An exposed phenylalanine is the most distinctive feature of this site. It lies on a strand of the target, with an arginine from a neighbouring helix close by, so a binder here meets an aromatic ring and a positive charge side by side. The target is a DUF2249 domain-containing protein from an Opitutaceae bacterium, and the binder is a nanobody, a single antibody domain that makes most of its contacts through three loops, CDR1 to CDR3. Both chains are numbered sequentially from the first residue shown, not by an antibody scheme. None of what follows has been tested at the bench; structures and outcomes alike are computed predictions.

Target sequence: MPDTTTLPEELFDARQLPCEIKRPAVIARCCQLPLGRSFIFLNGHDPVPLRRHLDQTFPGCFRWEPLACEEADSIRLRVTKTAEPVGGFGEAASFSCS

Starting nanobody: QVQLQESGGGLVQAGGSLRLSCAASGSIISNNLVGWYRQAPGKQREFVAISIGLDVEYAGSVKGRFTISRDNAKNTVYLQMNSLEPEDTAVYYCNVQDNRGSYWGQGTQVTVSA

The predicted pose of the binder on its target:
Amino acid sequence: MPDTTTLPEELFDARQLPCEIKRPAVIARCCQLPLGRSFIFLNGHDPVPLRRHLDQTFPGCFRWEPLACEEADSIRLRVTKTAEPVGGFGEAASFSCS
Amino acid sequence: QVQLQESGGGLVQAGGSLRLSCAASGSIISNNLVGWYRQAPGKQREFVAISIGLDVEYAGSVKGRFTISRDNAKNTVYLQMNSLEPEDTAVYYCNVQDNRGSYWGQGTQVTVSA
């Protein structure tokens, strides 16, 4: 029986991570999410290329919801895992740094 | 109100090793994002290592030489630094994040002599 009523959504503040680290780190966090669970992504801008990459690699698996953000020049997104990918993340998780 | 205290820094010859510790007061370490950053004199603070749940990521310049780890029962984060080079000389800072915010230690000096 999952105890989801007492677990806070973890913060992932990516604003001090370099670009080459941010993408694999977000993918790692997404792969670790249990189905139906969320984390809060805090970034300096809307990560459109990253969201596009995840949607192409794992179609229909994640939902990105903008949240209110009081900090100037920052964006806060709730990231929810809504489905498990066919074949799992390990088979589809090839990632190039080129 | 949460405090982070780094320790384990010092002077070491090139090729040597150091293990940094970051002890947290209070209950802020429980699968939260934890990391290490460093700042050399006259330079911007730069990313070193981050632990995200079961995964870790490293800056390219330290990958293979440094290892981040943690002991959540002790509220402590570690950085094992091997094969140290003079370019690793910096003040090293611990960072911990929870659902309320981001916390930083005061730093510990690491000096690597040729």

The phenylalanine is the target's F12 and the arginine its R29. Around them lie a loop with two acids (P8, E9, E10), the strand residues L11 and D13, a second loop (Q16, L17, P18), and helical residues I21, P24, A25, A28 and Q32. In the starting model, the binder's L33 in CDR1 and I52 in CDR2 covered F12, and I52 also reached A25 and R29. I50 lay on L17, E57 on I21 and P24, and D55 on A28. In CDR3, Q97 hydrogen-bonded to the backbone of D13 and N99 rested on P8. The framework residues Y37, F47 and W104 covered the Q16 to I21 stretch.

The first mutant carried N99D. N99, in CDR3, packed against the target's P8, near E9 and E10. There is reason to expect that N99D makes binding to the target weaker, so N99 was kept. The model found no reliable placement for the new side chain. A likely reason is charge: the mutation set an acid beside two target acids.

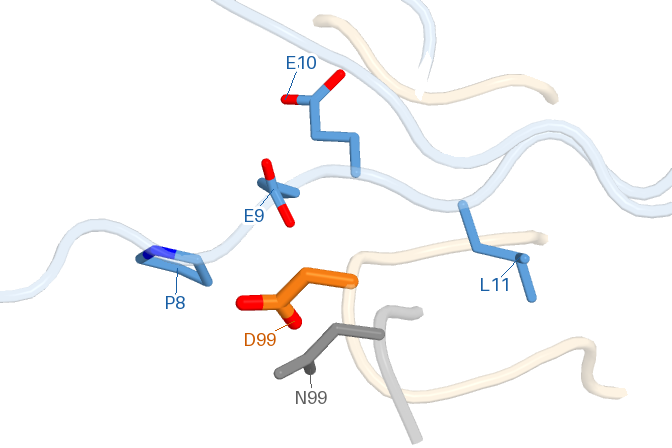
Close-up of N99D, with the old side chain in gray, the new one in orange and the target's P8, E9, E10 and L11 in blue. Only one of the repeated predictions is pictured each time, with dashes for its possible hydrogen bonds; some don't hold up in repeat predictions, and the text doesn't count them.

The next mutant combined S30K + Q97R + D98F. S30, in CDR1, had no steady contact; Q97 used its side chain to hydrogen-bond the backbone of D13; its neighbour D98 only grazed L11. By the model's reckoning, this variant was a much weaker binder than the working design, and none of its mutations was carried forward. With no dependable pose there were no new contacts to read. Losing the Q97 hydrogen bond may have mattered, but the three mutations cannot be separated.

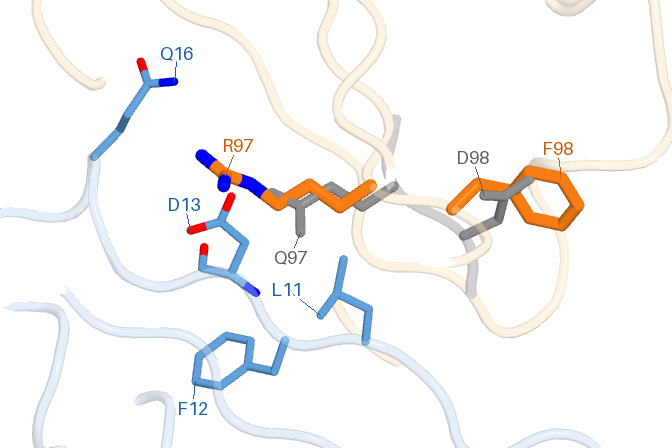
Q97R and D98F, with the variant laid onto the earlier design's pose, near the target's L11, F12, D13 and Q16.

N31E came next, alone. N31, in CDR1, sat at the edge of the interface, lightly touching the target's E10 and R29. It is binding to the target that was assessed, and the mutant was predicted to bind more strongly than the working design, so E31 was kept. Its listed contacts were unchanged, still light touches on E10 and R29, and so explain little. One inference is that the new negative charge was drawn to R29, outweighing the nearby E10.

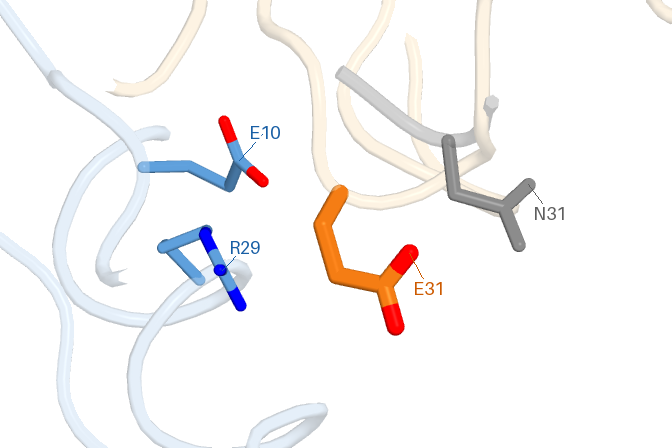
N31E beside the target's E10 and R29, with the old binder laid onto the new pose.

The following mutant joined E31I + Q97D + G101W. E31 still touched E10 and R29 lightly, Q97 packed on L11 and D13 while holding its hydrogen bond to the D13 backbone, and G101, further along CDR3, brushed L11. There is reason to expect that these mutations together make binding to the target much weaker; the working design stayed as it was. No trustworthy pose emerged. Among the possible causes, Q97D put an acid next to the target's D13, where like charges would repel.

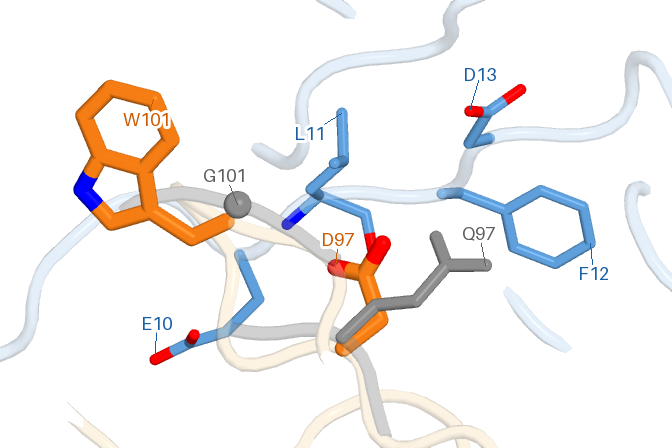
Q97D and G101W, with the variant laid onto the earlier design's pose, near the target's E10, L11, F12 and D13.

Position 99 was then revisited with N99S. In the working design N99 packed on P8 and E10, and its backbone hydrogen-bonded to E10. By the model's reckoning, the N99S mutant was a stronger binder than the working design, and S99 was carried forward. S99 kept every one of those contacts. Elsewhere I50 gained I21, while I52 let go of A25 and D55 gave up a hydrogen bond to Q32. These contacts do not clearly explain the gain; the most they suggest is that a small, uncharged side chain suits this spot.

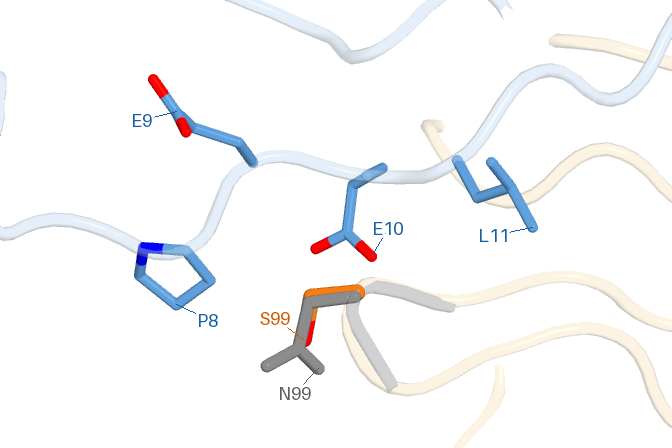
N99S beside the target's P8, E9, E10 and L11.

Two CDR1 mutations followed together, I29V + L33N. I29 lightly touched E10, and L33 packed on F12. Binding to the target was assessed, and the mutant was predicted to bind about as strongly as the working design, which was therefore left unchanged. N33 still packed on F12 and added a hydrogen bond to R29, as its polar side chain allows. V29 lost its light touch, I50 lost I21 and Q97 lost L11, while I52 regained A25 and D55 its bond to Q32. Gains and losses may simply have balanced.

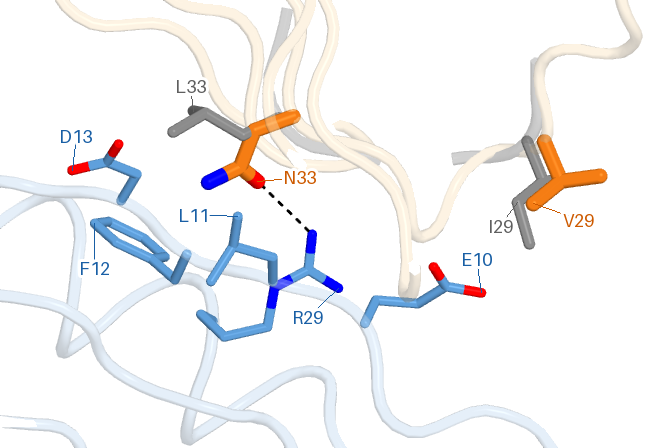
I29V and L33N near the target's E10, L11, F12, D13 and R29.

L33N appeared again, this time in E31R + L33N. E31 now packed on R29, and L33 on F12. There is reason to expect that this pair makes binding to the target much weaker, and neither mutation was kept. The model offered no pose firm enough to show contacts. Because L33N had made little difference beside I29V, suspicion falls on E31R, which set a positive charge against the positive R29, though it was not tried alone.

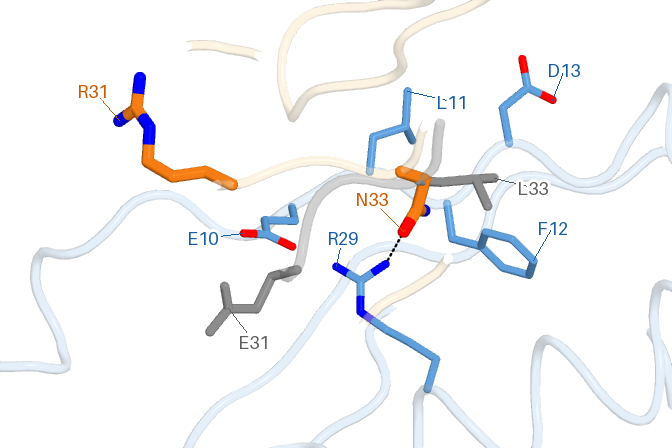
E31R and L33N near the target's E10, L11, F12, D13 and R29.

The next mutant held L54A + Q97L + G101F. L54, in CDR2, had no steady contact; Q97 packed on L11 and D13 and hydrogen-bonded to the D13 backbone; G101 skimmed L11. By the model's reckoning, this was a much weaker binder than the working design, which remained in place. Again no settled pose was available. Leucine cannot make the side-chain hydrogen bond that glutamine made to D13, a plausible cause, but G101F and L54A changed too.

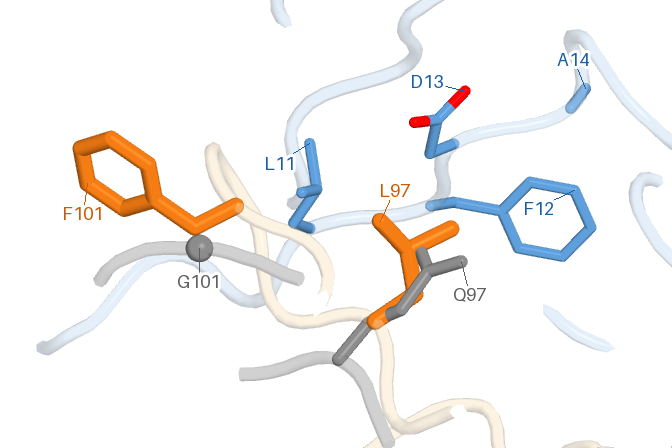
Q97L and G101F, with the variant laid onto the earlier design's pose, near the target's L11, F12, D13 and A14.

N32G tested a single CDR1 residue, whose side chain hydrogen-bonded to the target's E10. The mutant was assessed for binding to the target and was predicted to bind far less strongly than the working design, so N32 stayed. G32 made no steady contact, as expected of a residue with no side chain to offer. The disturbance spread: E31 lost R29, I50 lost I21 and I52 lost F12, against regained contacts from I52 to A25 and D55 to Q32.

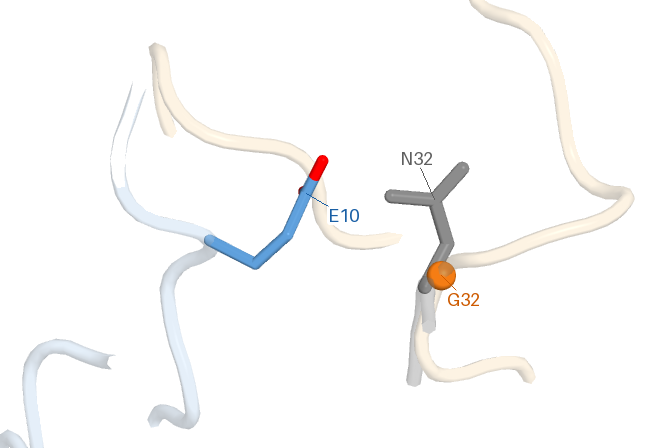
N32G beside the target's E10.

Attention moved to CDR2 with D55E + E57F. D55 packed on A28, and E57 lay across I21 and P24. There is reason to expect that the pair makes binding to the target stronger, and both mutations entered the working design. E55 still packed on A28. F57 covered I21 and P24 and reached A25 and A28 as well, while Y37 gained L17. The likely reason is that a broad, nonpolar ring suits this greasy helix face better than a charged side chain, though the pair was not split.

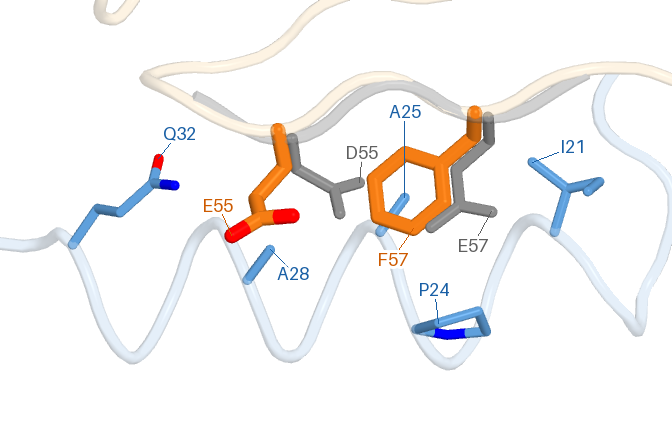
D55E and E57F near the target's I21, P24, A25, A28 and Q32.

I50Y was tried alone. I50, at the centre of the interface, packed on L17 and I21. By the model's reckoning, the mutant was a much weaker binder than the working design, and I50 was retained. Y50 kept L17 but lost I21, and contacts fell away elsewhere: Y37 to L17, Q97 to L11 and W104 to Q16. Tyrosine is larger and more polar than isoleucine, and probably fitted this crowded spot poorly.

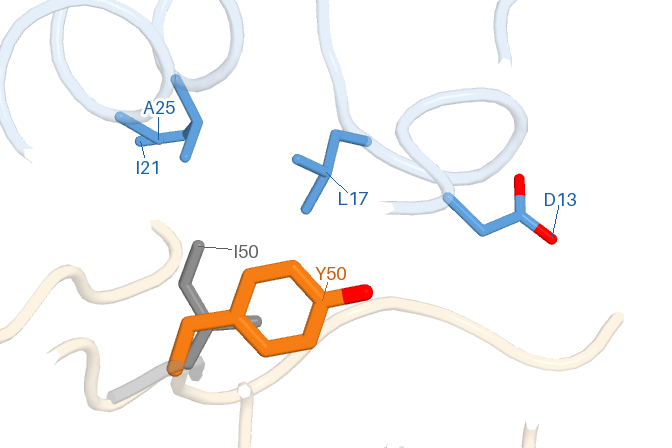
I50Y near the target's D13, L17, I21 and A25.

Then came L54Y + F57I + D98E. L54 lightly touched Q32, F57 packed on I21, P24, A25 and A28, and D98 shared a backbone-to-backbone hydrogen bond with L11. Binding to the target was assessed, and the mutant was predicted to bind far less strongly than the working design, which went forward unaltered. Y54 touched Q32 no more than before, I57 no longer reached A28, and E98 lost the bond to L11 and came close to E10, where like charges would repel. E31 exchanged its packing on R29 for a backbone hydrogen bond, and Q97 lost L11. Which mutation did most harm is unknown.

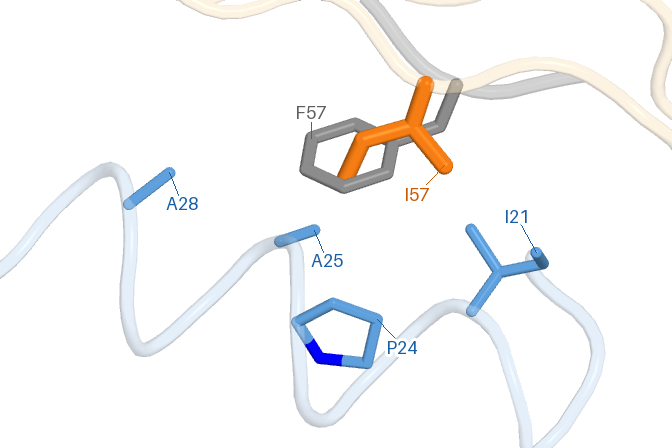
F57I near the target's I21, P24, A25 and A28.

The next mutant combined L33N + I52V + L54K. L33 packed on F12, I52 on R29, and L54 brushed Q32. There is reason to expect that the three together make binding to the target stronger, and all were carried forward. N33 kept F12 and hydrogen-bonded to R29. V52 packed on F12, A28 and R29, and its backbone hydrogen-bonded to Q32. K54 still only brushed Q32; E31 gained E10, and Y37 lost L17. The smaller V52 may have settled better between ring and helix, but the credit is shared.

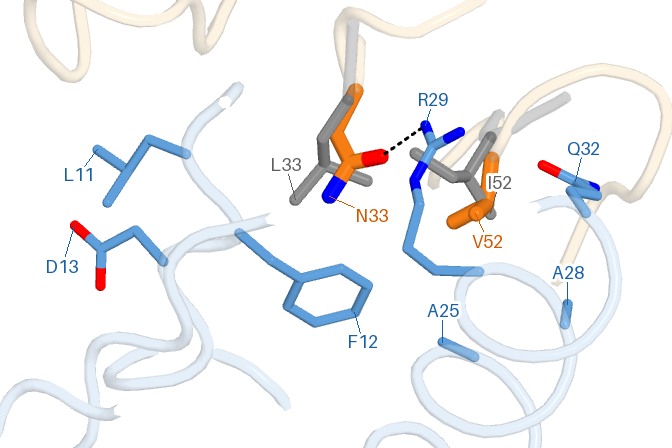
L33N and I52V near the target's L11, F12, D13, A25, A28, R29 and Q32.

I29V returned, paired with E55D. I29 lightly touched E10, and E55 packed on A28. By the model's reckoning, this mutant was about as good a binder as the working design, so neither mutation was adopted. V29 made the same light touch, and D55 kept A28 while adding a hydrogen bond to Q32. Both acids carry the same charge, which may be why they proved nearly interchangeable. This also hints that E57F, rather than D55E, mattered more in the earlier pair.

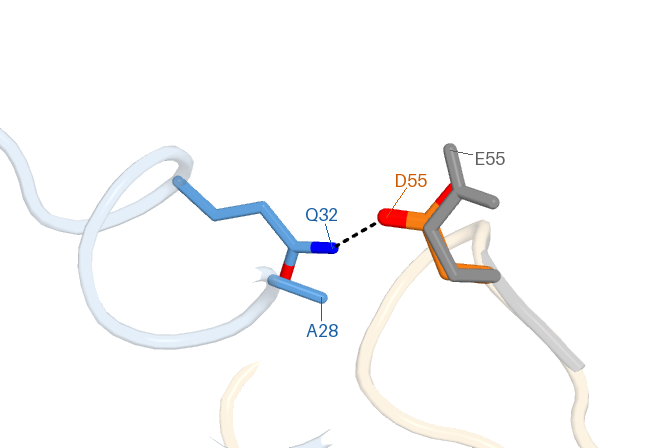
E55D beside the target's A28 and Q32.

G53S + F57I followed in CDR2. G53 lightly touched R29 and Q32, and F57 covered I21, P24, A25 and A28. The mutant was assessed for binding to the target and was predicted to bind less strongly than the working design, so G53 and F57 remained. S53 packed on Q32, but V52 lost its backbone hydrogen bond to that residue, and I57 again fell short of A28. The smaller, non-aromatic isoleucine covers less surface, a probable part of the loss.

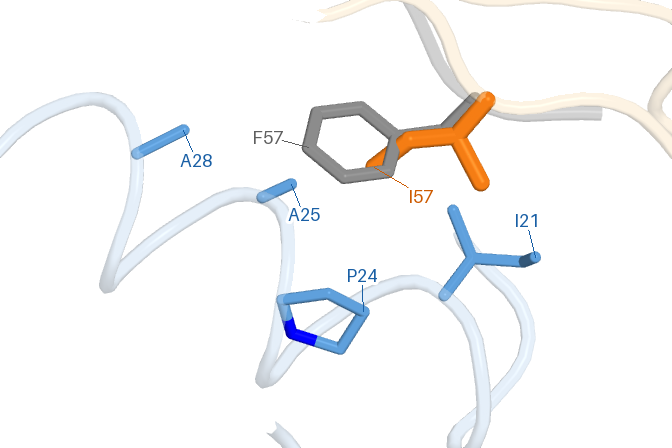
F57I near the target's I21, P24, A25 and A28.

G53L + S99P was tried next. G53 touched R29 and Q32 lightly; S99 packed on P8 and E10 and held E10 through its backbone. There is reason to expect that the two make binding to the target much weaker, and the working design stood. L53 packed on R29 and Q32, but P99 shifted to E9 and lost the backbone bond to E10. N32 also lost its hydrogen bond to E10, E31 its packing there, and D98 its bond to L11. Much of the grip on the acidic loop had gone, which probably explains the result, though the two mutations were not separated.

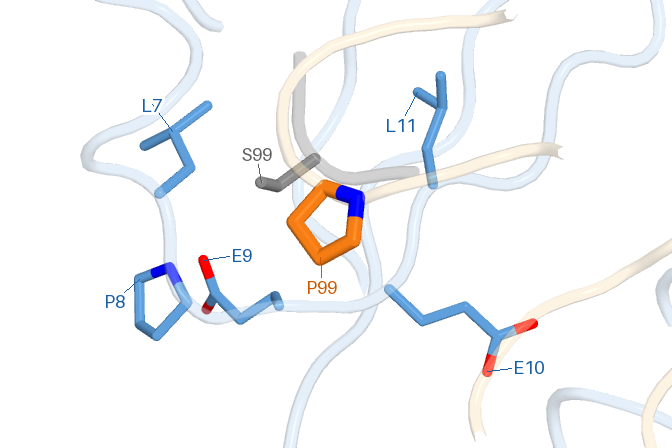
S99P near the target's L7, P8, E9, E10 and L11.

The best design overall was therefore the one formed by L33N + I52V + L54K on top of N31E, N99S and D55E + E57F. It is predicted to bind much more strongly than the starting nanobody.

Final design: QVQLQESGGGLVQAGGSLRLSCAASGSIISENNVGWYRQAPGKQREFVAISVGKEVFYAGSVKGRFTISRDNAKNTVYLQMNSLEPEDTAVYYCNVQDSRGSYWGQGTQVTVSA

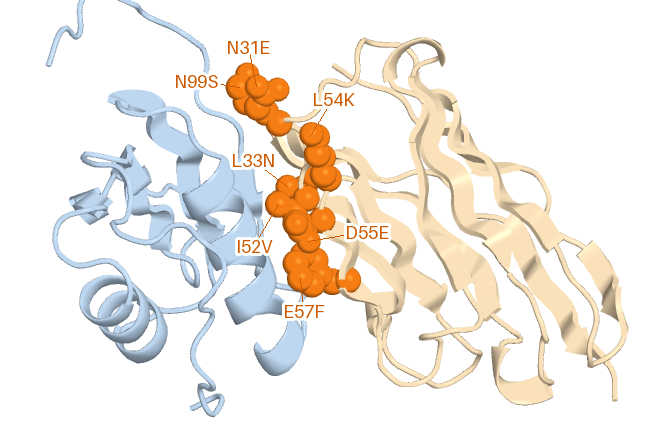
The whole final complex, with the target in pale blue, the binder in pale orange and the side chains that differ from the start as orange spheres.

What the predictions favor is a binder that matches each part of this surface in kind. Against the acidic loop, they favor N32, whose loss alone was costly, and a small, neutral residue at 99; an acid there was unfavorable, and proline appeared only in a much weaker pair. Near R29, they favor an acid at 31. Isoleucine and arginine there both came with large losses, but always beside other mutations. Asparagine at 33 can serve both F12 and R29, though its own contribution looks modest.

The helix face calls for nonpolar cover: isoleucine at 50, not tyrosine, and phenylalanine at 57, since isoleucine there lost A28 in both weaker mutants that carried it. Valine at 52 suits F12 and R29, with its share of the gain unproven. Either acid seems to serve at 55. Glycine at 53 is the cautious choice, as both replacements accompanied losses.

At 97, glutamine's side-chain bond to the D13 backbone seems worth protecting: arginine, aspartate and leucine all appeared in much weaker mutants, though never alone. The same caution applies to D98 and to bulky aromatics at 101. Y37, F47 and W104 were never varied, so their contacts with the Q16 to I21 stretch are best left in place.